User: What surface does this antibody Fv cover on its target, bacterial D-alanine--poly(phosphoribitol) ligase subunit 2?

Target: MEKVRDFVTEYIQREYTISEQMDIMELNYIETGYIDSLGLVQFIATIEDEFAIEFTEDELENPDIKVVGKLIHLIEKKIDGREM

Starting binder: VH: QVQLQQSDAELVKPGASVKISCKASGYKSTTYRMHWVKQKPEQGLEWIGYIILLVGLTKYNEKFKGKATLTADKSSSTAYMQLNSLTSEDSAVYFCKMAGRDYWGQGTTLTVSS VL: DIVMTQSQKFMSTSLGNRVSVTCKASQNIGYSLAWFQQKPGQSPKTLIYSADTRHSGVPDRFTGSGSGTDFTLTINNVQSEDLAEYFCQQRRDEVRTFGGGTKLEIK

Co-folded model of the target and the binder:
Amino acid sequence: MEKVRDFVTEYIQREYTISEQMDIMELNYIETGYIDSLGLVQFIATIEDEFAIEFTEDELENPDIKVVGKLIHLIEKKIDGREM
Amino acid sequence: QVQLQQSDAELVKPGASVKISCKASGYKSTTYRMHWVKQKPEQGLEWIGYIILLVGLTKYNEKFKGKATLTADKSSSTAYMQLNSLTSEDSAVYFCKMAGRDYWGQGTTLTVSS
Amino acid sequence: DIVMTQSQKFMSTSLGNRVSVTCKASQNIGYSLAWFQQKPGQSPKTLIYSADTRHSGVPDRFTGSGSGTDFTLTINNVQSEDLAEYFCQQRRDEVRTFGGGTKLEIK
């Protein structure tokens, strides 16, 4: 979804300077040091607020959440699953 | 289902402090961002700030820095807002609002009178 | 701070009509806009988030549209229970700001 991608990438670019040579969708923003553990909590809480979704503890422990492109797909999945 | 229960209405004198509570129950998330909002009679809504209950991380509207202090007790899933040096301008209804599915508390009426 | 302007303070309409409530942001906020309904004596209730996405349980006669700086909440087939005040809120900046509100009267 375009809204999710724009939000996530703009958030990261606003908070941190990203090299133009890097594919942002492949960025592991935790391993590169752009966002630490406290920053991750803040980022996830911001996403929950923006898209009206809730992450479980298991989802927060999934290493996919640390990679921009995979995080976007997880968010999109949660948005779609909430429409019940 | 998530419910937010706020503490009872308060009647206080100018210069005093008050601490308003907001207890969450039935929640699914582990991070929970709790927002606080002020509404004066016949006026609009003002955002005060938020706290992330899990870690106690706060963000404030600059207008309310020094006036409001947000804290949390994560073991009881309760957020608190302390308002200091009260004046008649602080008389309002105060709401807590959980992020995610936009759950709202019932509001706490604060009346500051001499 | 991002200023949110609702240019009409009051609107009046009849049952079954279509009404549009507008909201303008002082700078580009993308899609990061929510609409709230507040009935007299009640807490606000979220109608729309992300500019055009209805919150759970909101009737489909409520629609949100717009992006960037200009946003509209449209209420089709207005019902008597729609008597309320409607607020927009930007969520682009961590410092949230609300519009001044639009009170809807039903004749």

Reply: A largely helical, acidic face around target Glu48, Asp49 and Glu50, flanked by Val41 and Lys3. Numbering is sequential along each chain, and binder residues are marked heavy or light. All structures and binding changes here are computed, not measured.

User: Would swapping heavy isoleucine 52 to threonine, leucine 57 to serine and glycine 100 to tyrosine, plus light arginine 92 to glutamine, give a firmer hold?

Reply: No, a far weaker predicted hold. Heavy Ile52 and Leu57 originally rest against target Gln42, and light Arg92 pairs with target Glu10. No reliable pose emerges, so the cause is unclear.

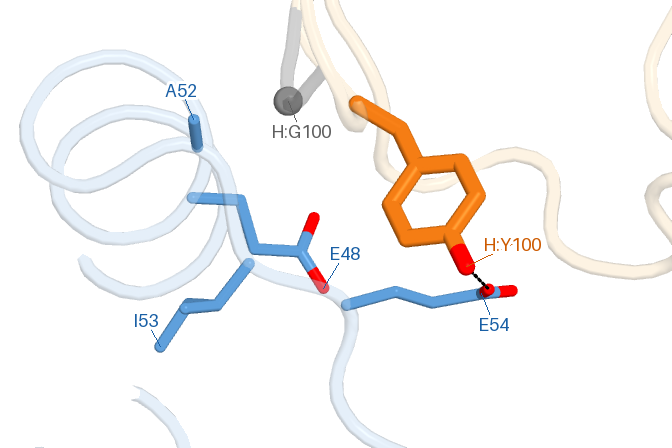
Heavy glycine 100 to tyrosine near target Glu48 and Glu54, with the old side chain gray, the new orange and target residues blue. These views use one predicted model apiece and draw its polar contacts as dashes; the description keeps to bonds found in a majority of the models.

User: Is binding worse after heavy alanine 99 to serine?

Reply: Yes, it is predicted to be worse. This CDR-H3 alanine sits against target Asp49. A hydroxyl may crowd that spot, but the pose is too uncertain to tell.

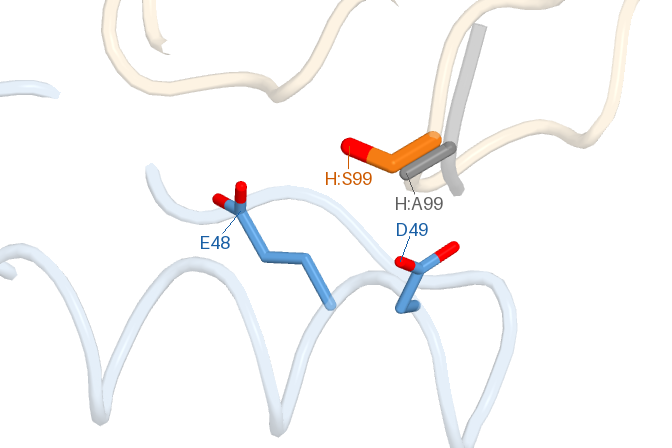
Heavy alanine 99 to serine near target Glu48 and Asp49.

User: Do light tyrosine 49 to phenylalanine and threonine 53 to asparagine tighten or loosen the complex?

Reply: They tighten the modelled complex, making this design the current lead. Light Phe49, in the framework, still lies against target Phe51 and Ala52 but loses the hydrogen bond to Arg82. Light Asn53 hydrogen-bonds to target Lys3, which threonine only grazes. Either swap could be responsible.

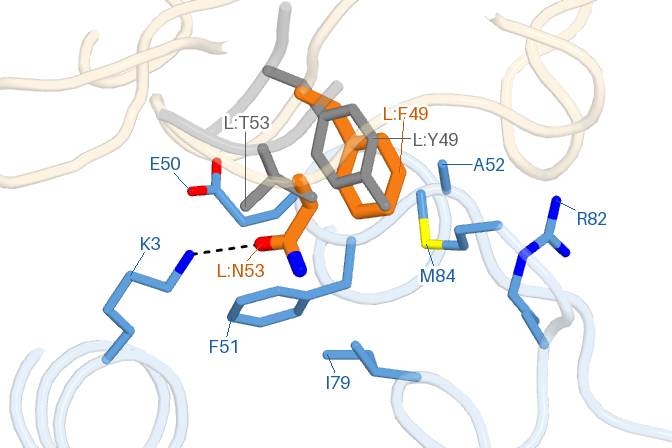
Light tyrosine 49 to phenylalanine and threonine 53 to asparagine near target Lys3, Phe51 and Arg82.

User: Does heavy arginine 101 to serine bind less or more avidly than the current lead?

Reply: About equally, by prediction. Contact with target Glu54 goes, but so does a like charge beside target Arg82, which now hydrogen-bonds to the serine's backbone. These effects may cancel.

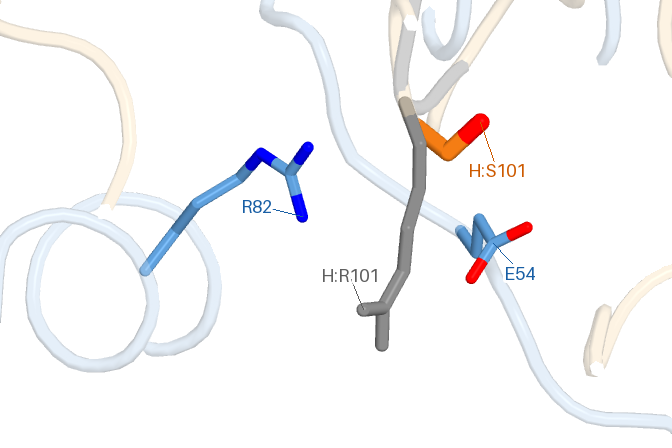
Heavy arginine 101 to serine near target Glu54 and Arg82.

User: Would light phenylalanine 49 to tyrosine with serine 50 to arginine hold more firmly?

Reply: No, less firmly in the model. Tyrosine regains target Arg82, and arginine forms a salt bridge with target Glu50. However, light positions 50 and 53 lose their hydrogen bonds to target Lys3, which may matter more.

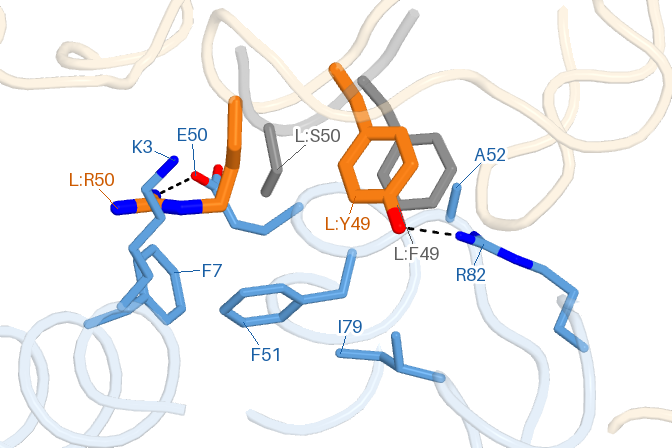
Light phenylalanine 49 to tyrosine and serine 50 to arginine near target Lys3, Glu50 and Arg82.

User: Does heavy alanine 99 to glycine make a worse binder?

Reply: No, a better predicted one, and it becomes the current lead. Glycine scarcely meets target Asp49, but the neighboring backbone of heavy Gly100 now hydrogen-bonds to it. Removing the methyl probably lets the loop settle closer.

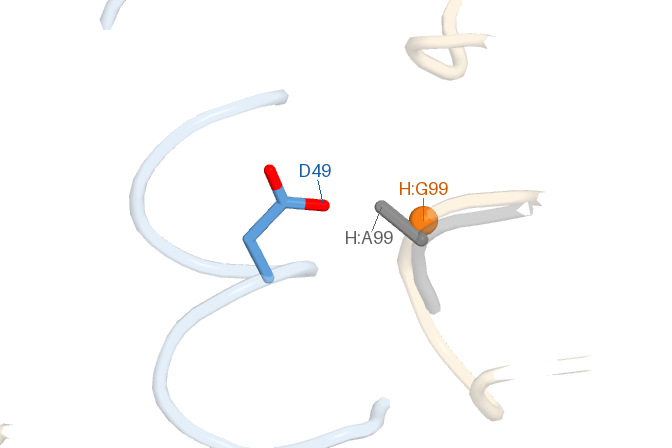
Heavy alanine 99 to glycine near target Asp49.

User: What do heavy glycine 100 to alanine and arginine 101 to tryptophan do to the complex?

Reply: Its computed tightness hardly changes, so the current lead stays. Alanine trades the backbone bond to target Asp49 for contact with Glu48. Tryptophan keeps contact with target Glu54, adds a hydrogen bond there and touches Arg82, apparently an even exchange overall.

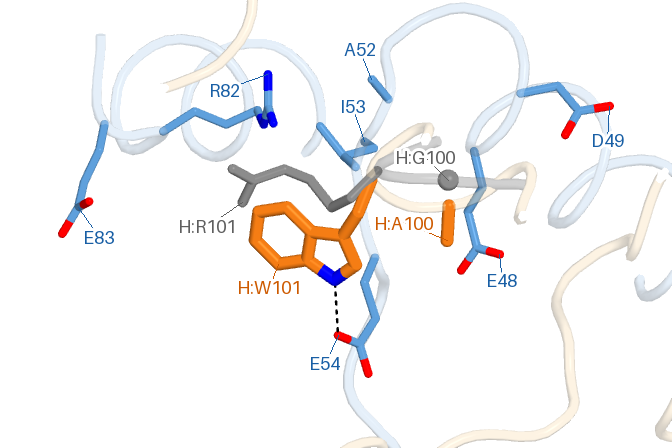
Heavy glycine 100 to alanine and arginine 101 to tryptophan near target Glu48, Glu54 and Arg82.

User: Is heavy tyrosine 32 to glutamate less or more avid?

Reply: Less avid, the prediction says. This CDR-H1 tyrosine only brushes target Glu48, whereas glutamate puts a negative charge beside both Glu48 and Glu54. Repulsion is the likely cost.

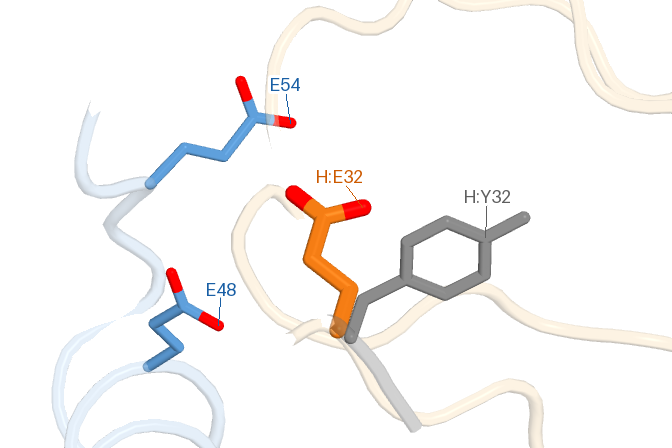
Heavy tyrosine 32 to glutamate near target Glu48 and Glu54.

User: Would light tyrosine 31 to tryptophan, serine 32 to alanine, aspartate 52 to serine and asparagine 53 to valine strengthen the hold?

Reply: No, the predicted hold is much weaker. Tryptophan extends from target Lys3 to Glu50 and Phe51. But light Ser32's hydrogen bond to target Glu50 disappears, as do light Asp52's salt bridge and Asn53's hydrogen bond to target Lys3. Extra bulk seemingly cannot replace these polar partners.

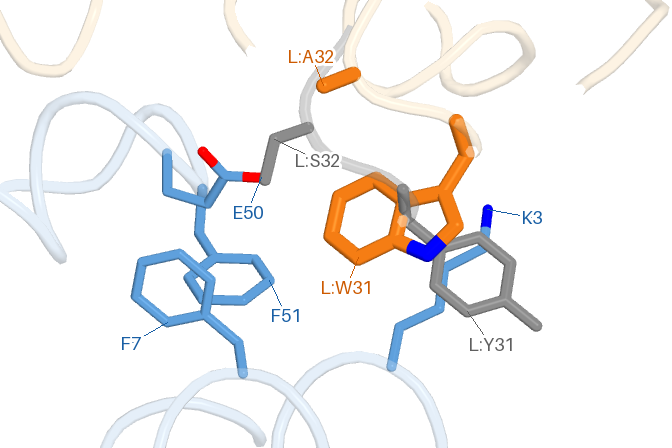
Light tyrosine 31 to tryptophan and serine 32 to alanine near target Lys3, Glu50 and Phe51.

User: Is binding worse with light tyrosine 31 to isoleucine, serine 32 to leucine, phenylalanine 49 to leucine and arginine 91 to leucine?

Reply: Yes, far worse in the model. Isoleucine still touches target Lys3, but the leucines give up hydrogen bonds to target Glu50 and the Asp49 backbone, and contact with Phe51. Light Ser50 and Asn53 also release target Lys3. Aliphatic side chains appear ill-suited to this polar patch.

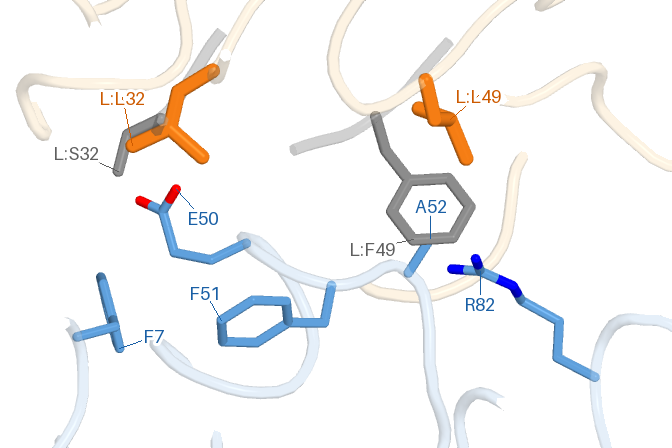
Light phenylalanine 49 to leucine and serine 32 to leucine near target Glu50, Phe51 and Ala52.

User: Do heavy glycine 100 to proline and tyrosine 103 to histidine, with light serine 50 to glycine and serine 56 to asparagine, tighten or loosen things?

Reply: They greatly loosen the modelled complex. Proline, lacking an amide hydrogen, loses the backbone bond to target Asp49. Glycine drops the serine's contacts with target Phe51 and Lys3, keeping only a backbone bond. The other two positions are marginal before and after, so those losses probably dominate.

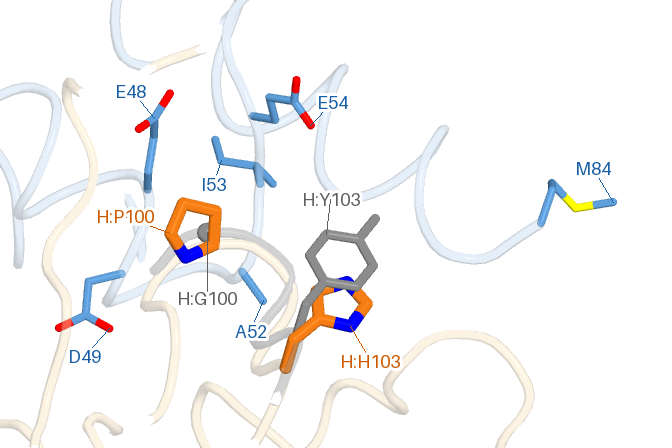
Heavy glycine 100 to proline and tyrosine 103 to histidine near target Glu48, Asp49 and Glu54.

User: How avid is the design with heavy glycine 99 to aspartate and light arginine 92 to tyrosine?

Reply: Far less avid, as computed. Aspartate presses a like charge against target Asp49, which loses its bonds to heavy Arg33, His35 and Gly100, though other partners step in. Tyrosine hydrogen-bonds to target Arg14 but forfeits the Glu10 salt bridge. Both swaps could hurt.

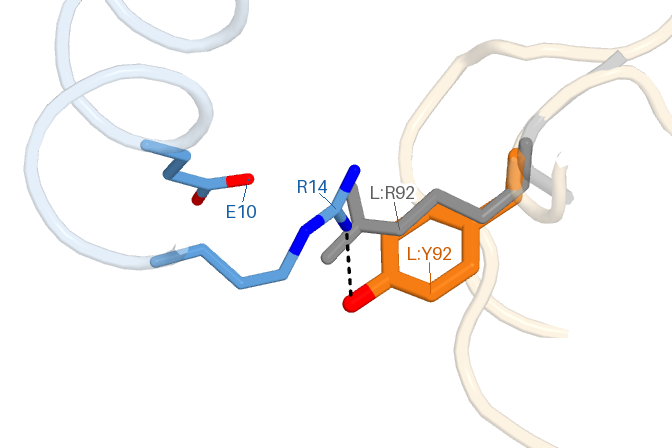
Light arginine 92 to tyrosine near target Glu10 and Arg14.

User: Would heavy leucine 53 to alanine, leucine 57 to phenylalanine and glycine 100 to alanine, plus light glycine 30 to arginine, hold more firmly?

Reply: Yes, more firmly by prediction, and this becomes the current lead. Light Arg30 creates a salt bridge with target Glu10. Heavy Ala100 exchanges the bond to target Asp49 for packing against Glu48 and Glu54. Heavy Phe57 keeps contact with target Gln42, while heavy position 53 still makes no steady contact. Heavy Lys28 also gains target Glu54 and Thr56. No single swap can take the credit.

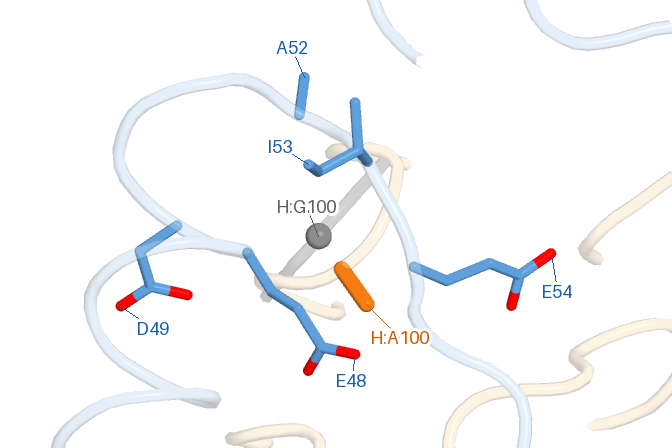
Heavy glycine 100 to alanine near target Glu48, Asp49 and Glu54.

User: Is the binder worse after heavy alanine 100 to isoleucine and light phenylalanine 49 to aspartate?

Reply: Yes, predicted binding is much worse. Aspartate pairs with target Arg82 but abandons Phe51 and Ala52. Isoleucine reaches target Ile53, while heavy Arg101 loses its backbone bond there. Lost aromatic packing and a crowded loop are both plausible causes.

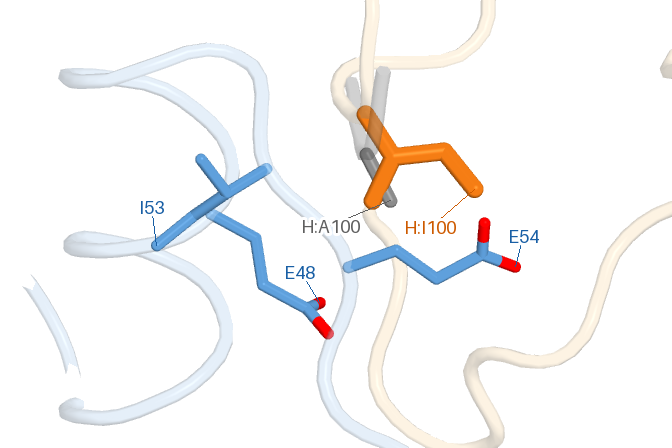
Heavy alanine 100 to isoleucine near target Glu48, Ile53 and Glu54.

User: Do heavy histidine 35 to tyrosine and light serine 56 to phenylalanine tighten or loosen the complex?

Reply: They loosen it sharply in the model. The larger tyrosine still hydrogen-bonds to target Asp49, while phenylalanine replaces a bond to the target Glu83 backbone with packing. Heavy Lys28 loses its contacts, suggesting the added bulk shifts the fit.

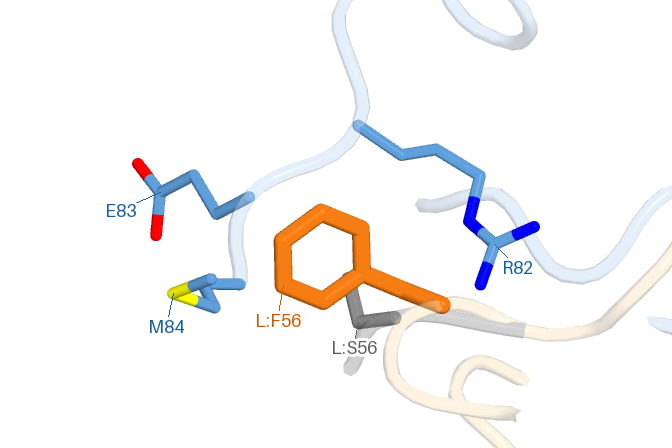
Light serine 56 to phenylalanine near target Arg82, Glu83 and Met84.

User: Does heavy alanine 100 to aspartate bind less or more avidly?

Reply: Much less avidly, by prediction. Despite a backbone bond to target Ile53, it places a carboxylate beside Glu48 and Glu54, where alanine is uncharged. They probably repel it.

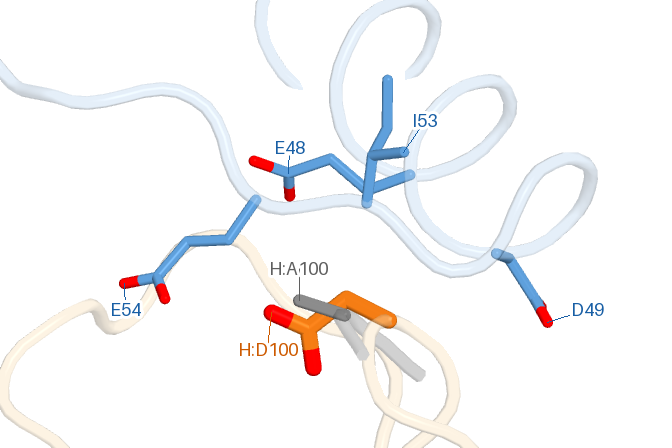
Heavy alanine 100 to aspartate near target Glu48, Ile53 and Glu54.

User: Would heavy glycine 99 to leucine give a firmer hold?

Reply: No, a far weaker computed hold. Leucine presses on target Asp49, which glycine merely skims, and heavy Lys28 loses its contacts. Together with the other variants here, this suggests little room for a side chain.

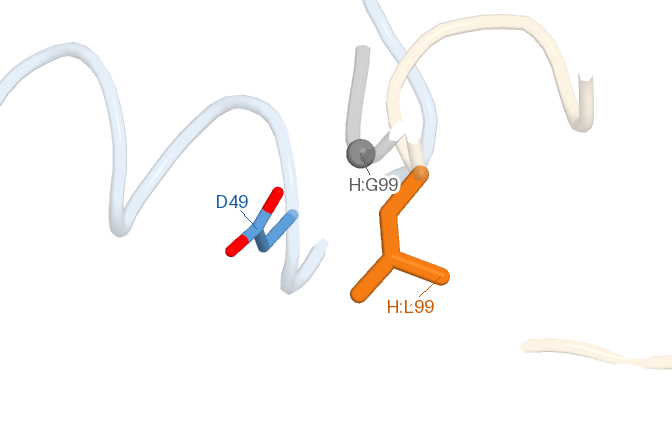
Heavy glycine 99 to leucine near target Asp49.

User: Is binding worse with heavy arginine 33 to lysine and light phenylalanine 49 to histidine?

Reply: Yes, far worse as modelled. Lysine keeps the salt bridge to target Asp49 but loses arginine's hydrogen bond to Thr46. Histidine retains the ring's contacts and adds a bond to target Arg82. Heavy Lys28 again disengages, but these modest changes do not fully explain the drop.

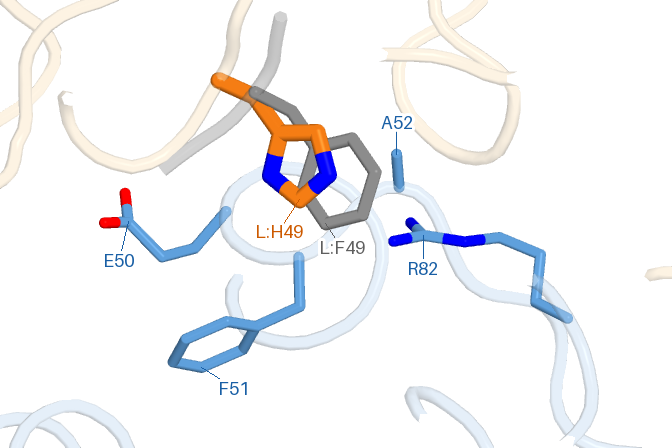
Light phenylalanine 49 to histidine near target Phe51, Ala52 and Arg82.

User: Which design is best overall?

Reply: The one carrying heavy Ala53, Phe57, Gly99 and Ala100 with light Arg30, Phe49 and Asn53. It is predicted to bind far better than the start.

Final binder: VH: QVQLQQSDAELVKPGASVKISCKASGYKSTTYRMHWVKQKPEQGLEWIGYIIALVGFTKYNEKFKGKATLTADKSSSTAYMQLNSLTSEDSAVYFCKMGARDYWGQGTTLTVSS VL: DIVMTQSQKFMSTSLGNRVSVTCKASQNIRYSLAWFQQKPGQSPKTLIFSADNRHSGVPDRFTGSGSGTDFTLTINNVQSEDLAEYFCQQRRDEVRTFGGGTKLEIK

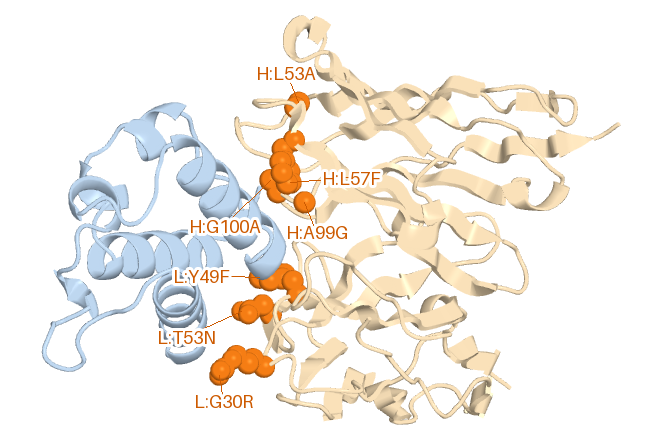
The final complex, with the target pale blue, the binder pale orange and side chains differing from the start as orange spheres.

User: What does this target want from a binder?

Reply: The predictions favor basic and hydrogen-bonding partners around target Asp49: heavy Arg33 and His35, and light Arg91 and Arg96. Nearby, they favor glycine at heavy 99 and glycine or alanine at heavy 100, while heavy 101 is more tolerant.

Target Lys3 and Glu50 suit the polar light Ser32, Ser50, Asp52 and Asn53, and target Glu10 suits light Arg30 and Arg92. Hydrophobic packing fits at light Phe49, against target Phe51 and Ala52, and along heavy CDR-H2, against target Leu38, Val41 and Gln42. Several of these preferences rest on grouped swaps or contacts alone.

The predictions argue against acids near target Glu48, Asp49 and Glu54, bulk at heavy 99 and 100, and trading the light chain's polar contacts for hydrophobic ones.